Substitutions in a nanobody against an MbcA/ParS/Xre antitoxin

The target is an MbcA/ParS/Xre antitoxin family protein from Thalassobaculum sp.

Target sequence: MIAPKPATDDDRARVVTTAVLKAAEALNIGKSALGRILGLSPASVTRLGAGGQLRPGSKSYELALLLLRLYRSLDSIMGGDRALAREWMAAENRALGGRPVDRIASIVGLTEATAHVDAFRARV

Starting nanobody, numbered sequentially along the chain: QVQLQESGGGLVQAGESLRLSCAASGGTFSTDTMGWFRQAPGKEREFVASIDISLGAPYAMDFVKGRFTISRDNSKNTLYLQMNSLKPEDTAVYYCAASLELVAALRPEEYDYWGQGTQVTVSS

This is the structural model for those sequences.
């Protein structure tokens, strides 16, 4: 039996990198803000946009997974409406203690924002 | 329940192109990732390409990169695999698959729903 060409952790990291860059665009998160969210220098964010990738298993990779979870929950609630998702990111949110785009620049804030949106999605 | 139906397989000569389609219907939850797998006789099922449905973030394995392109239509109900410059080693049954709530689903066990498969045969 010839061994298949299995997907590796590098393939997974490439998928996550592409997805998080598209999610940032979808949520109108600029490069500077994305760097703060992912714990990356401005140079590192630039490299991601120029064909680089997050290092598998790094903290930035894990933060990207959490941002993607936030995006998916928000997108679900907003019915795929990017304008609504962008407005939510930019508007003062009393439950989160600030604008979501600012709050998610810390791991505590990102976790809280994700849990907040998840709670709305699960509510019935 | 998500229901998947592939089409577009057939017999072609090396160097020719085929476009596979996968119509997705049903289900009470959004599909997060859709992908294409292939299985040649006597071999294990092999990941080919995936796309994040909400973001449109595509990924293709290196062995088909530049030749195969995964995409979806505007409704997000139909998944495509454009296969160019086909080689005899691309001969396989191609399966459409969908994963609920996984960002980087690259292994068969990470996919929840599967189509019946469509045969692609490339002669020299």
């Amino acid at each position: 039996m010839i061994a298949p060409k299995p997907a590796t952790d590098d393939d997974r990291a490439r998928v996550v990198t592409t997805a998080v860059l598209k999610a940032a665009e979808a949520l109108n998160i600029g490069k500077s803000a994305l760097g703060r969210i992912l714990g990356l220098s401005p140079a590192s964010v630039t490299r991601l946009g120029a064909g680089g990738q997050l290092r598998p298993g790094s903290k930035s990779y894990e933060l990207a997974l959490l941002l993607l979870r936030l995006y998916r929950s928000l997108d679900s609630i907003m019915g795929g409406d990017r304008a609504l998702a962008r407005e939510w990111m930019a508007a003062e949110n009393r439950a989160l203690g600030g604008r979501p785009v600012d709050r998610i620049a810390s791991i505590v804030g990102l976790t809280e924002a994700t849990a907040h949106v998840d709670a709305f999605r699960a509510r019935v | 329940q998500v229901q998947l139906q592939e089409s577009g397989g057939g017999l072609v000569q090396a160097g020719e192109s085929l476009r596979l389609s996968c119509a997705a219907s049903g289900g009470t939850f959004s599909t997060d990732t859709m992908g294409w797998f292939r299985q040649a006789p006597g071999k294990e099922r092999e990941f080919v390409a995936s796309i994040d449905i909400s973001l449109g973030a595509p990924y293709a394995m290196d062995f088909v990169k530049g030749r195969f392109t995964i995409s979806r239509d505007n409704s997000k109900n139909t998944l495509y695999l454009q296969m160019n410059s086909l080689k005899p080693e691309d001969t396989a049954v191609y399966y459409c698959a969908a994963s609920l709530e996984l960002v980087a689903a690259l292994r068969p066990e990470e996919y929840d729903y599967w189509g019946q498969g469509t045969q692609v045969t490339v002669s020299s």

Every structure and every change in binding described here is computed, not measured.

The first candidate makes two substitutions in the nanobody, D32G in CDR1 and L106Q in CDR3. D32 forms a salt bridge with target R72, and L106 lies against target A7, D11 and R12. Binding drops sharply in the model, and no reliable complex emerges. Glycine cannot pair with arginine and glutamine is more polar than leucine, so either change could be responsible. The starting design remains the current lead.

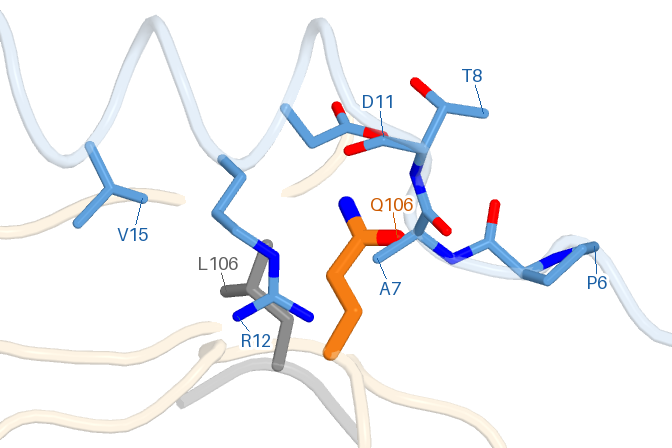
L106Q, laid onto the earlier design's pose, near target A7, D11 and R12, with the old side chain gray, the new one orange and target residues blue. Only one of the repeated predictions is pictured each time, with dashes for its possible hydrogen bonds; a bond that most other predictions lack is treated as absent in the text.

The next candidate combines L55T in CDR2 with R107S in CDR3. L55 rests on target A19, K22, A23 and Y71, while R107 sits near the like charge of target R12. Against the current lead, predicted binding is far weaker, and the nanobody cannot be placed with confidence. Removing a repulsion ought to help, so suspicion falls on the short, polar threonine, which would cover less of a largely nonpolar patch.

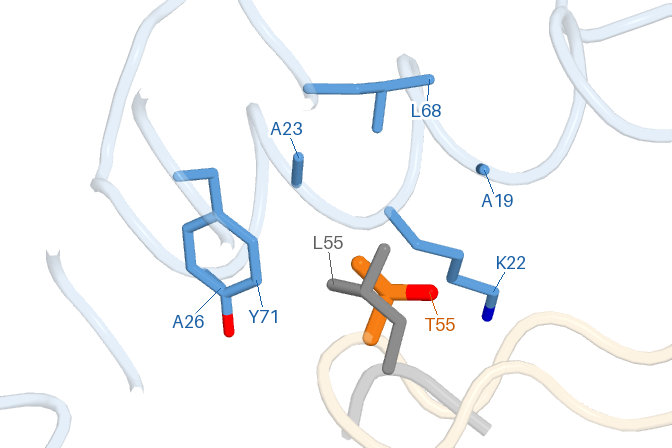
L55T with target A19, K22, A23 and Y71.

T33E, Y59W and A105W come together. T33 has no lasting contact, A105 only grazes target R12, and Y59 in CDR2 hydrogen-bonds to target D11 while lying against D11, R14 and V15. The computed effect on binding is strongly negative, with no dependable pose. Tryptophan cannot reproduce the geometry of the tyrosine hydroxyl, although the added charge or the bulk at 105 could also be at fault.

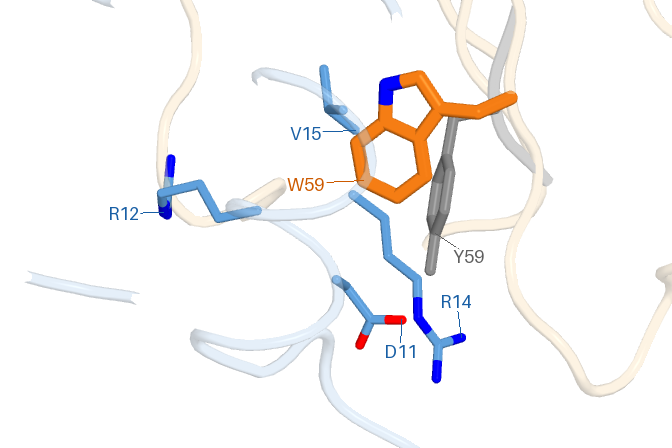
Y59W, laid onto the earlier design's pose, with target D11, R14 and V15.

Another candidate pairs S54N in CDR2 with V103A in CDR3. S54 brushes target Y71 and D75, and V103 leans on target R72. With both in place, the binder is predicted to underperform the current lead. N54 settles against target D75, but A103 only skims target L68 and R72. The lost nonpolar contact may outweigh whatever asparagine adds. Neither substitution is kept.

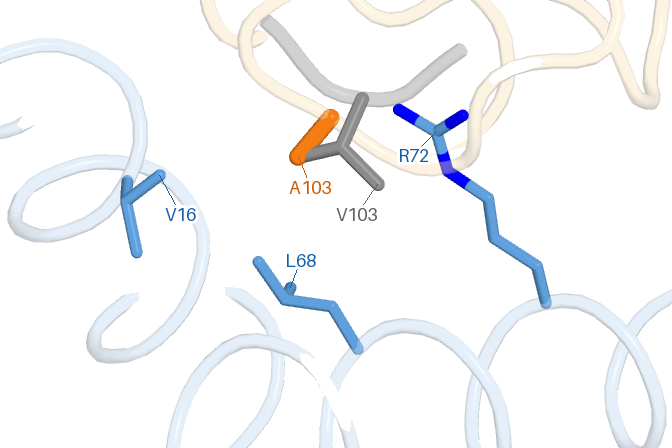
V103A with target V16, L68 and R72.

F29S in CDR1 is tried with L100R and R107T in CDR3. F29 and L100 make no persistent contact, and R107 still lies near target R12. Predicted affinity after these substitutions is improved. S29 and R100 stay clear of the target, T107 touches R12 lightly, and binder V103 gives up its contact with target R72. Relief of the repulsion between the two arginines is a plausible reason, but it is not isolated, and the earlier candidate with R107S shows that removing this charge does not guarantee a gain. All three substitutions enter the current lead.

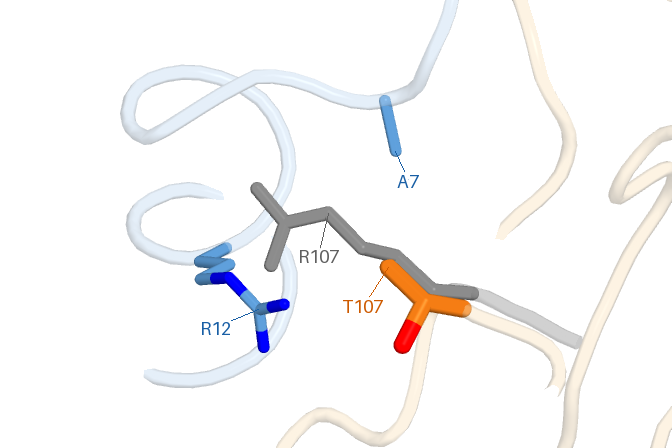
R107T with target A7 and R12.

L106M and E110I both alter CDR3, where L106 covers target A7, D11 and R12 and E110 forms a salt bridge with R12. The modelled outcome for engagement of the target is a large loss, and no trustworthy complex is found. Isoleucine removes a charge partner for target R12, and flexible methionine may fit less snugly than leucine. Their shares of the loss cannot be separated.

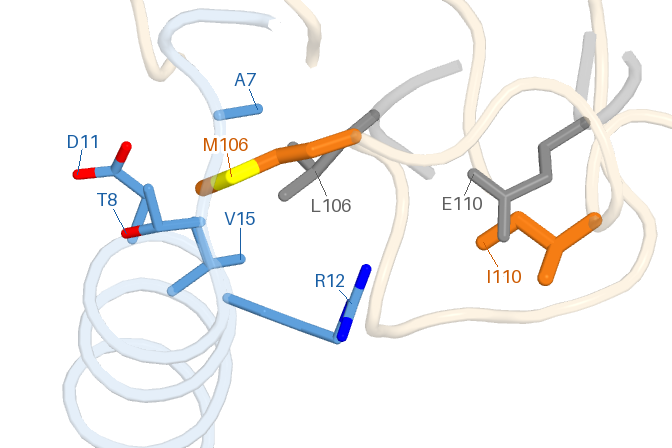
L106M and E110I with target A7, D11 and R12.

The following candidate carries Y59S and V103P. Y59 holds its hydrogen bond and ring contacts at target D11, R14 and V15, and V103 now rests on target L65 and L68. Binding falls steeply, according to the model, and the pose becomes uncertain. Serine keeps a hydroxyl but lacks the reach and surface of the ring, while proline may distort CDR3.

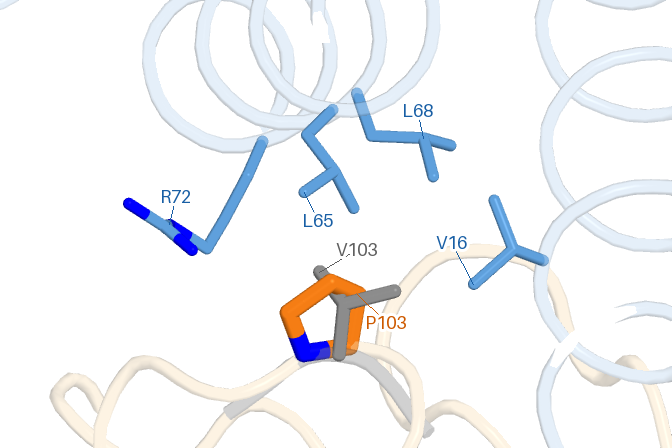
V103P with target L65, L68 and R72.

S54D, L55K and T107S are made together. S54 lightly meets target Y71 and D75, L55 occupies the patch at target A19, K22, A23 and Y71, and T107 grazes target R12. Compared with the current lead, this candidate is predicted to be much weaker, with no credible placement. Electrostatics offers a possible explanation, since aspartate would sit near target D75 and lysine near target K22, each facing its own charge.

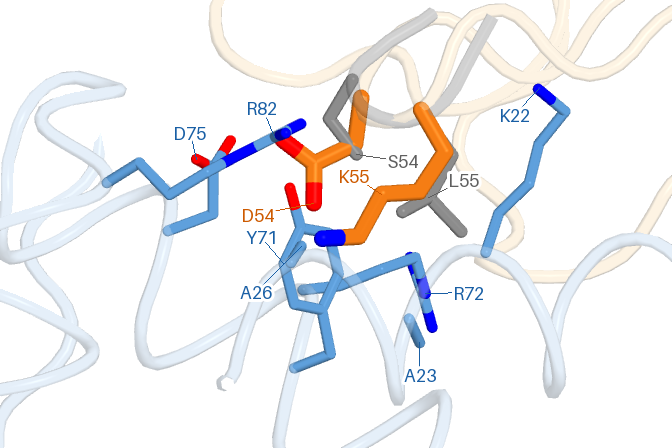
L55K and S54D, laid onto the earlier design's pose, with target K22, A23, Y71 and D75.

Next come T31I in CDR1 and D52F in CDR2. T31 has no stable contact, and neither does D52 in the current lead, although it paired with target R72 in the starting design. The predicted effect on binding is positive. I31 stays off the target, F52 lightly touches target L68 and R72, and binder A104 loses its packing against target R12. Replacing an idle charge with a ring beside nonpolar surface may help, though such light contacts do not fully explain the gain. Both substitutions are carried forward.

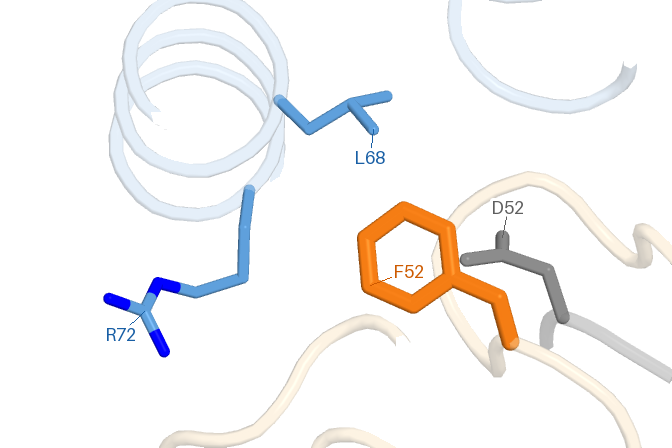
D52F with target L68 and R72.

L55F, Y59E and V103I change three contacting residues. L55 sits on target A19, K22, A23 and Y71, Y59 on target D11, R14 and V15, and V103 on target L68. With these in place, the modelled binder falls far short of the current lead, and its pose shifts. F55 retains only target A19, E59 has no lasting contact, and I103 moves to target L65. Binder A57, M61 and D62 lose their respective contacts with target K22, D11 and R14, while CDR1 gains bonds to target R72 and R121. Glutamate may be repelled by target D11, and phenylalanine may not fit where leucine does.

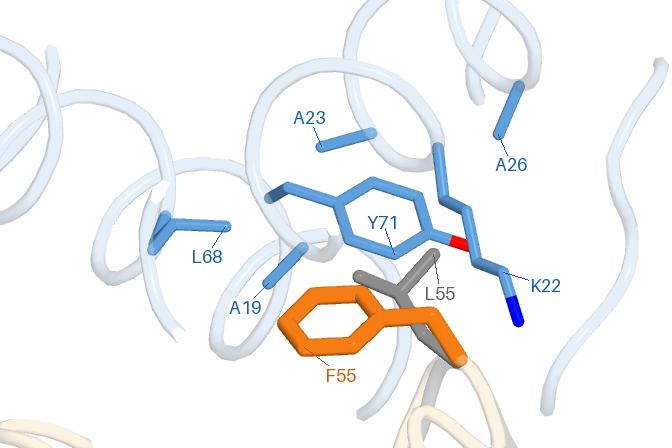
L55F with target A19, K22, A23 and Y71.

L55V and Y59K replace the leucine on the target's A19 patch and the tyrosine bonded to target D11. Computed affinity is greatly reduced, and the model finds no convincing pose. Valine is nonpolar but probably too short. Lysine could in principle pair with target D11, but it lacks the ring and would bring a positive charge close to target R14.

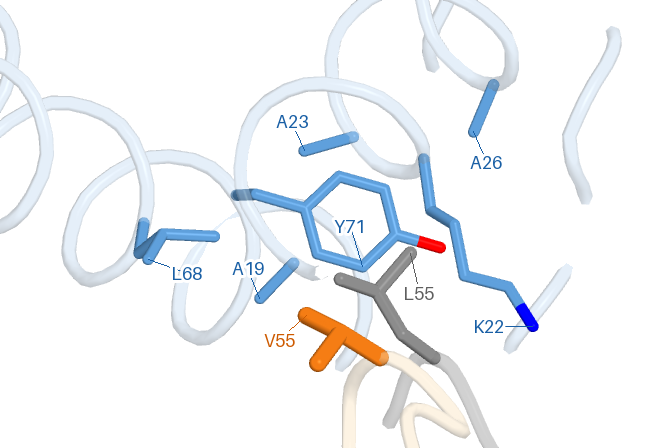
L55V, laid onto the earlier design's pose, with target A19, K22, A23 and Y71.

P58A and Y59L alter neighbors in CDR2. P58 only brushes target K22, and Y59 spans target D11, R14 and V15. The predicted outcome for engagement is a loss. A58 makes no steady contact, and L59 keeps target D11 and V15 but loses R14 and the hydrogen bond. Binder A57, M61 and D62 again lose contacts, and CDR1 again picks up target R72 and R121 without making up the difference. Leucine seems to replace only part of what tyrosine does, and removing proline may also loosen the loop. The current lead stands.

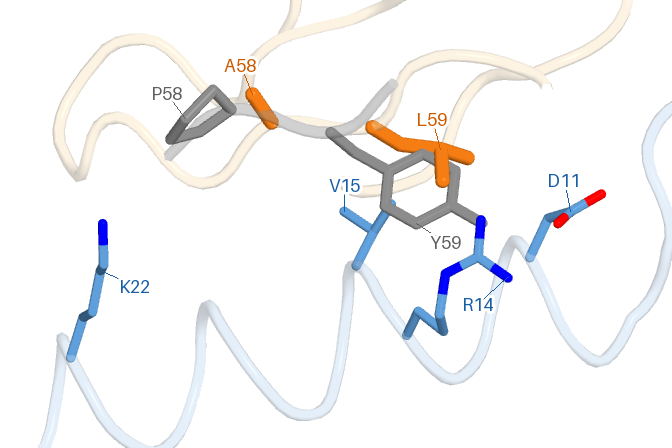
Y59L and P58A with target D11, R14, V15 and K22.

T33V in CDR1 accompanies S54T in CDR2. T33 has no regular contact, and S54 now lies against target D75. Binding rises, by the model's estimate. V33 remains off the target, while T54 reaches target Y71 and R72 as well as D75. Binder F52 settles onto target V15 and A19, and the backbone of binder G56 hydrogen-bonds to target K22, though binder A57 loses K22 and binder V103 loses target L68. Threonine's extra methyl group may seat CDR2 more closely, but an indirect contribution from V33 is also possible. The pair joins the current lead.

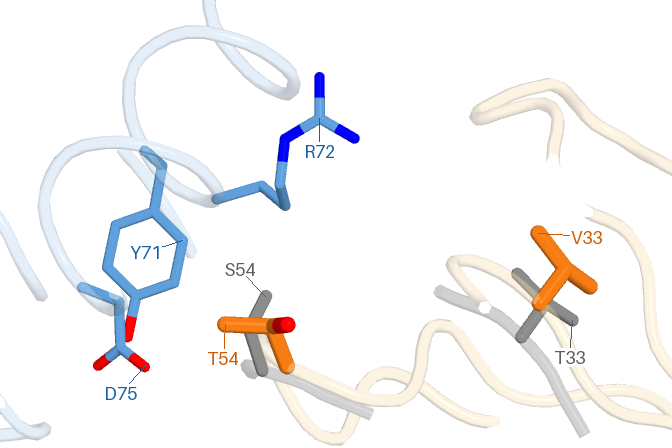
S54T and T33V with target Y71, R72 and D75.

G56N, Y59W and L102E follow. G56 makes the backbone bond to target K22, Y59 bonds to target D11, and L102 in CDR3 lies against target L68 and R72. Relative to the current lead, expected binding is far weaker. N56 barely reaches K22, W59 keeps R14 and V15 but loses D11, and E102 has no stable contact. Binder F52 also leaves target V15 and A19, and binder T54 leaves target R72. T54 gains a backbone bond to target Y71 and binder V103 regains target L68, but losses at three separate sites probably outweigh these.

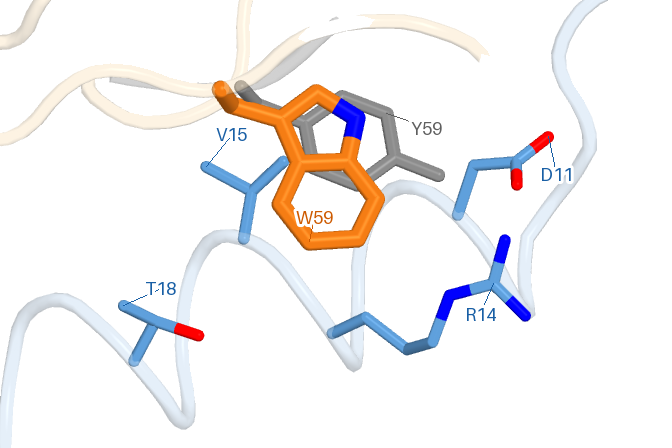
Y59W with target D11, R14, V15 and T18.

L55H is combined with V103G. L55 still covers target A19, K22, A23 and Y71, whereas V103 now just grazes target L65. The modelled effect on binding is strongly negative, leaving no reliable pose. A polar imidazole probably suits the patch less well than leucine, and glycine could make CDR3 too flexible.

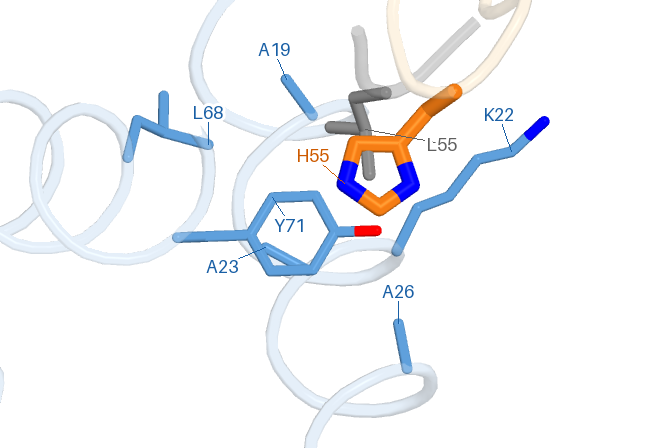
L55H with target A19, K22, A23 and Y71.

L55S, Y59Q and L106M replace the residues lying on the target's A19 patch, on its D11, R14 and V15, and on its A7, D11 and R12, respectively. With these in place, the binder is predicted to do far worse than the current lead, and its position is unresolved. Serine and glutamine give up nonpolar surface at two sites at once, which could account for the result whatever methionine does.

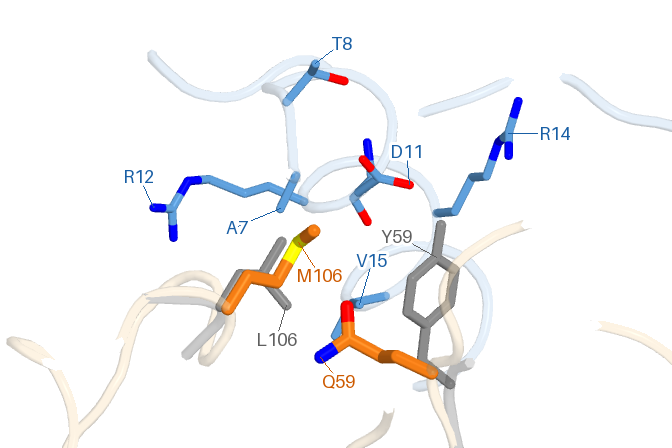
L106M and Y59Q, laid onto the earlier design's pose, with target A7, D11, R12, R14 and V15.

The best design overall carries F29S, T31I, T33V, D52F, S54T, L100R and R107T. It is predicted to bind far better than the starting nanobody, with a confidently modelled interface.

Final sequence: QVQLQESGGGLVQAGESLRLSCAASGGTSSIDVMGWFRQAPGKEREFVASIFITLGAPYAMDFVKGRFTISRDNSKNTLYLQMNSLKPEDTAVYYCAASRELVAALTPEEYDYWGQGTQVTVSS

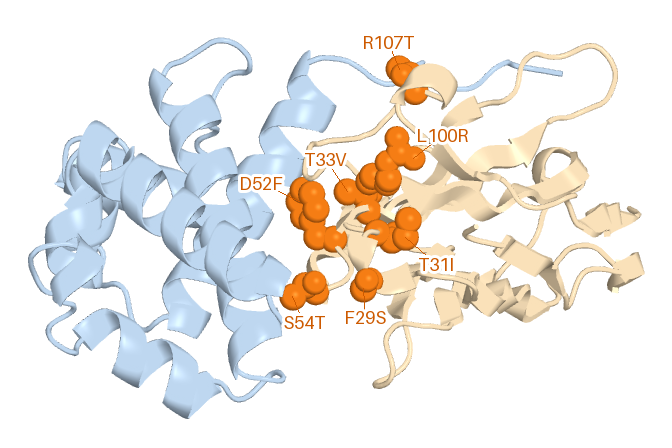
The final complex, with the target pale blue, the binder pale orange and side chains that differ from the start as orange spheres.

The predictions favor a binder that covers the nonpolar surface of the target's helices and pairs with the charges around it. They favor leucine at binder position 55, against target A19, K22, A23 and Y71, and tyrosine at 59, combining a hydrogen bond to target D11 with packing on R14 and V15. Every candidate that replaces either fares worse, as does every one that replaces binder L106 beside target A7, D11 and R12 or binder V103, although none of these changes is tested alone. The favored design also places phenylalanine at 52 over target V15, A19 and L68, threonine at 54 against target Y71, R72 and D75, and leucine at 102 on target L68 and R72. Small residues, G56 and A104, make backbone bonds to target K22 and R12.

Around this core, the models favor acidic partners for the target's arginines, with binder D32 at R72, D62 at R14 and E110 at R12. The framework contributes further, with binder K76 pairing with target D75 and binder M61 resting on target A7 and D11. The predictions argue against like charges beside target R12, K22 or D75, against shortening or adding polarity to the nonpolar contacts, and against trading the tyrosine at 59 for a side chain that does only part of its job.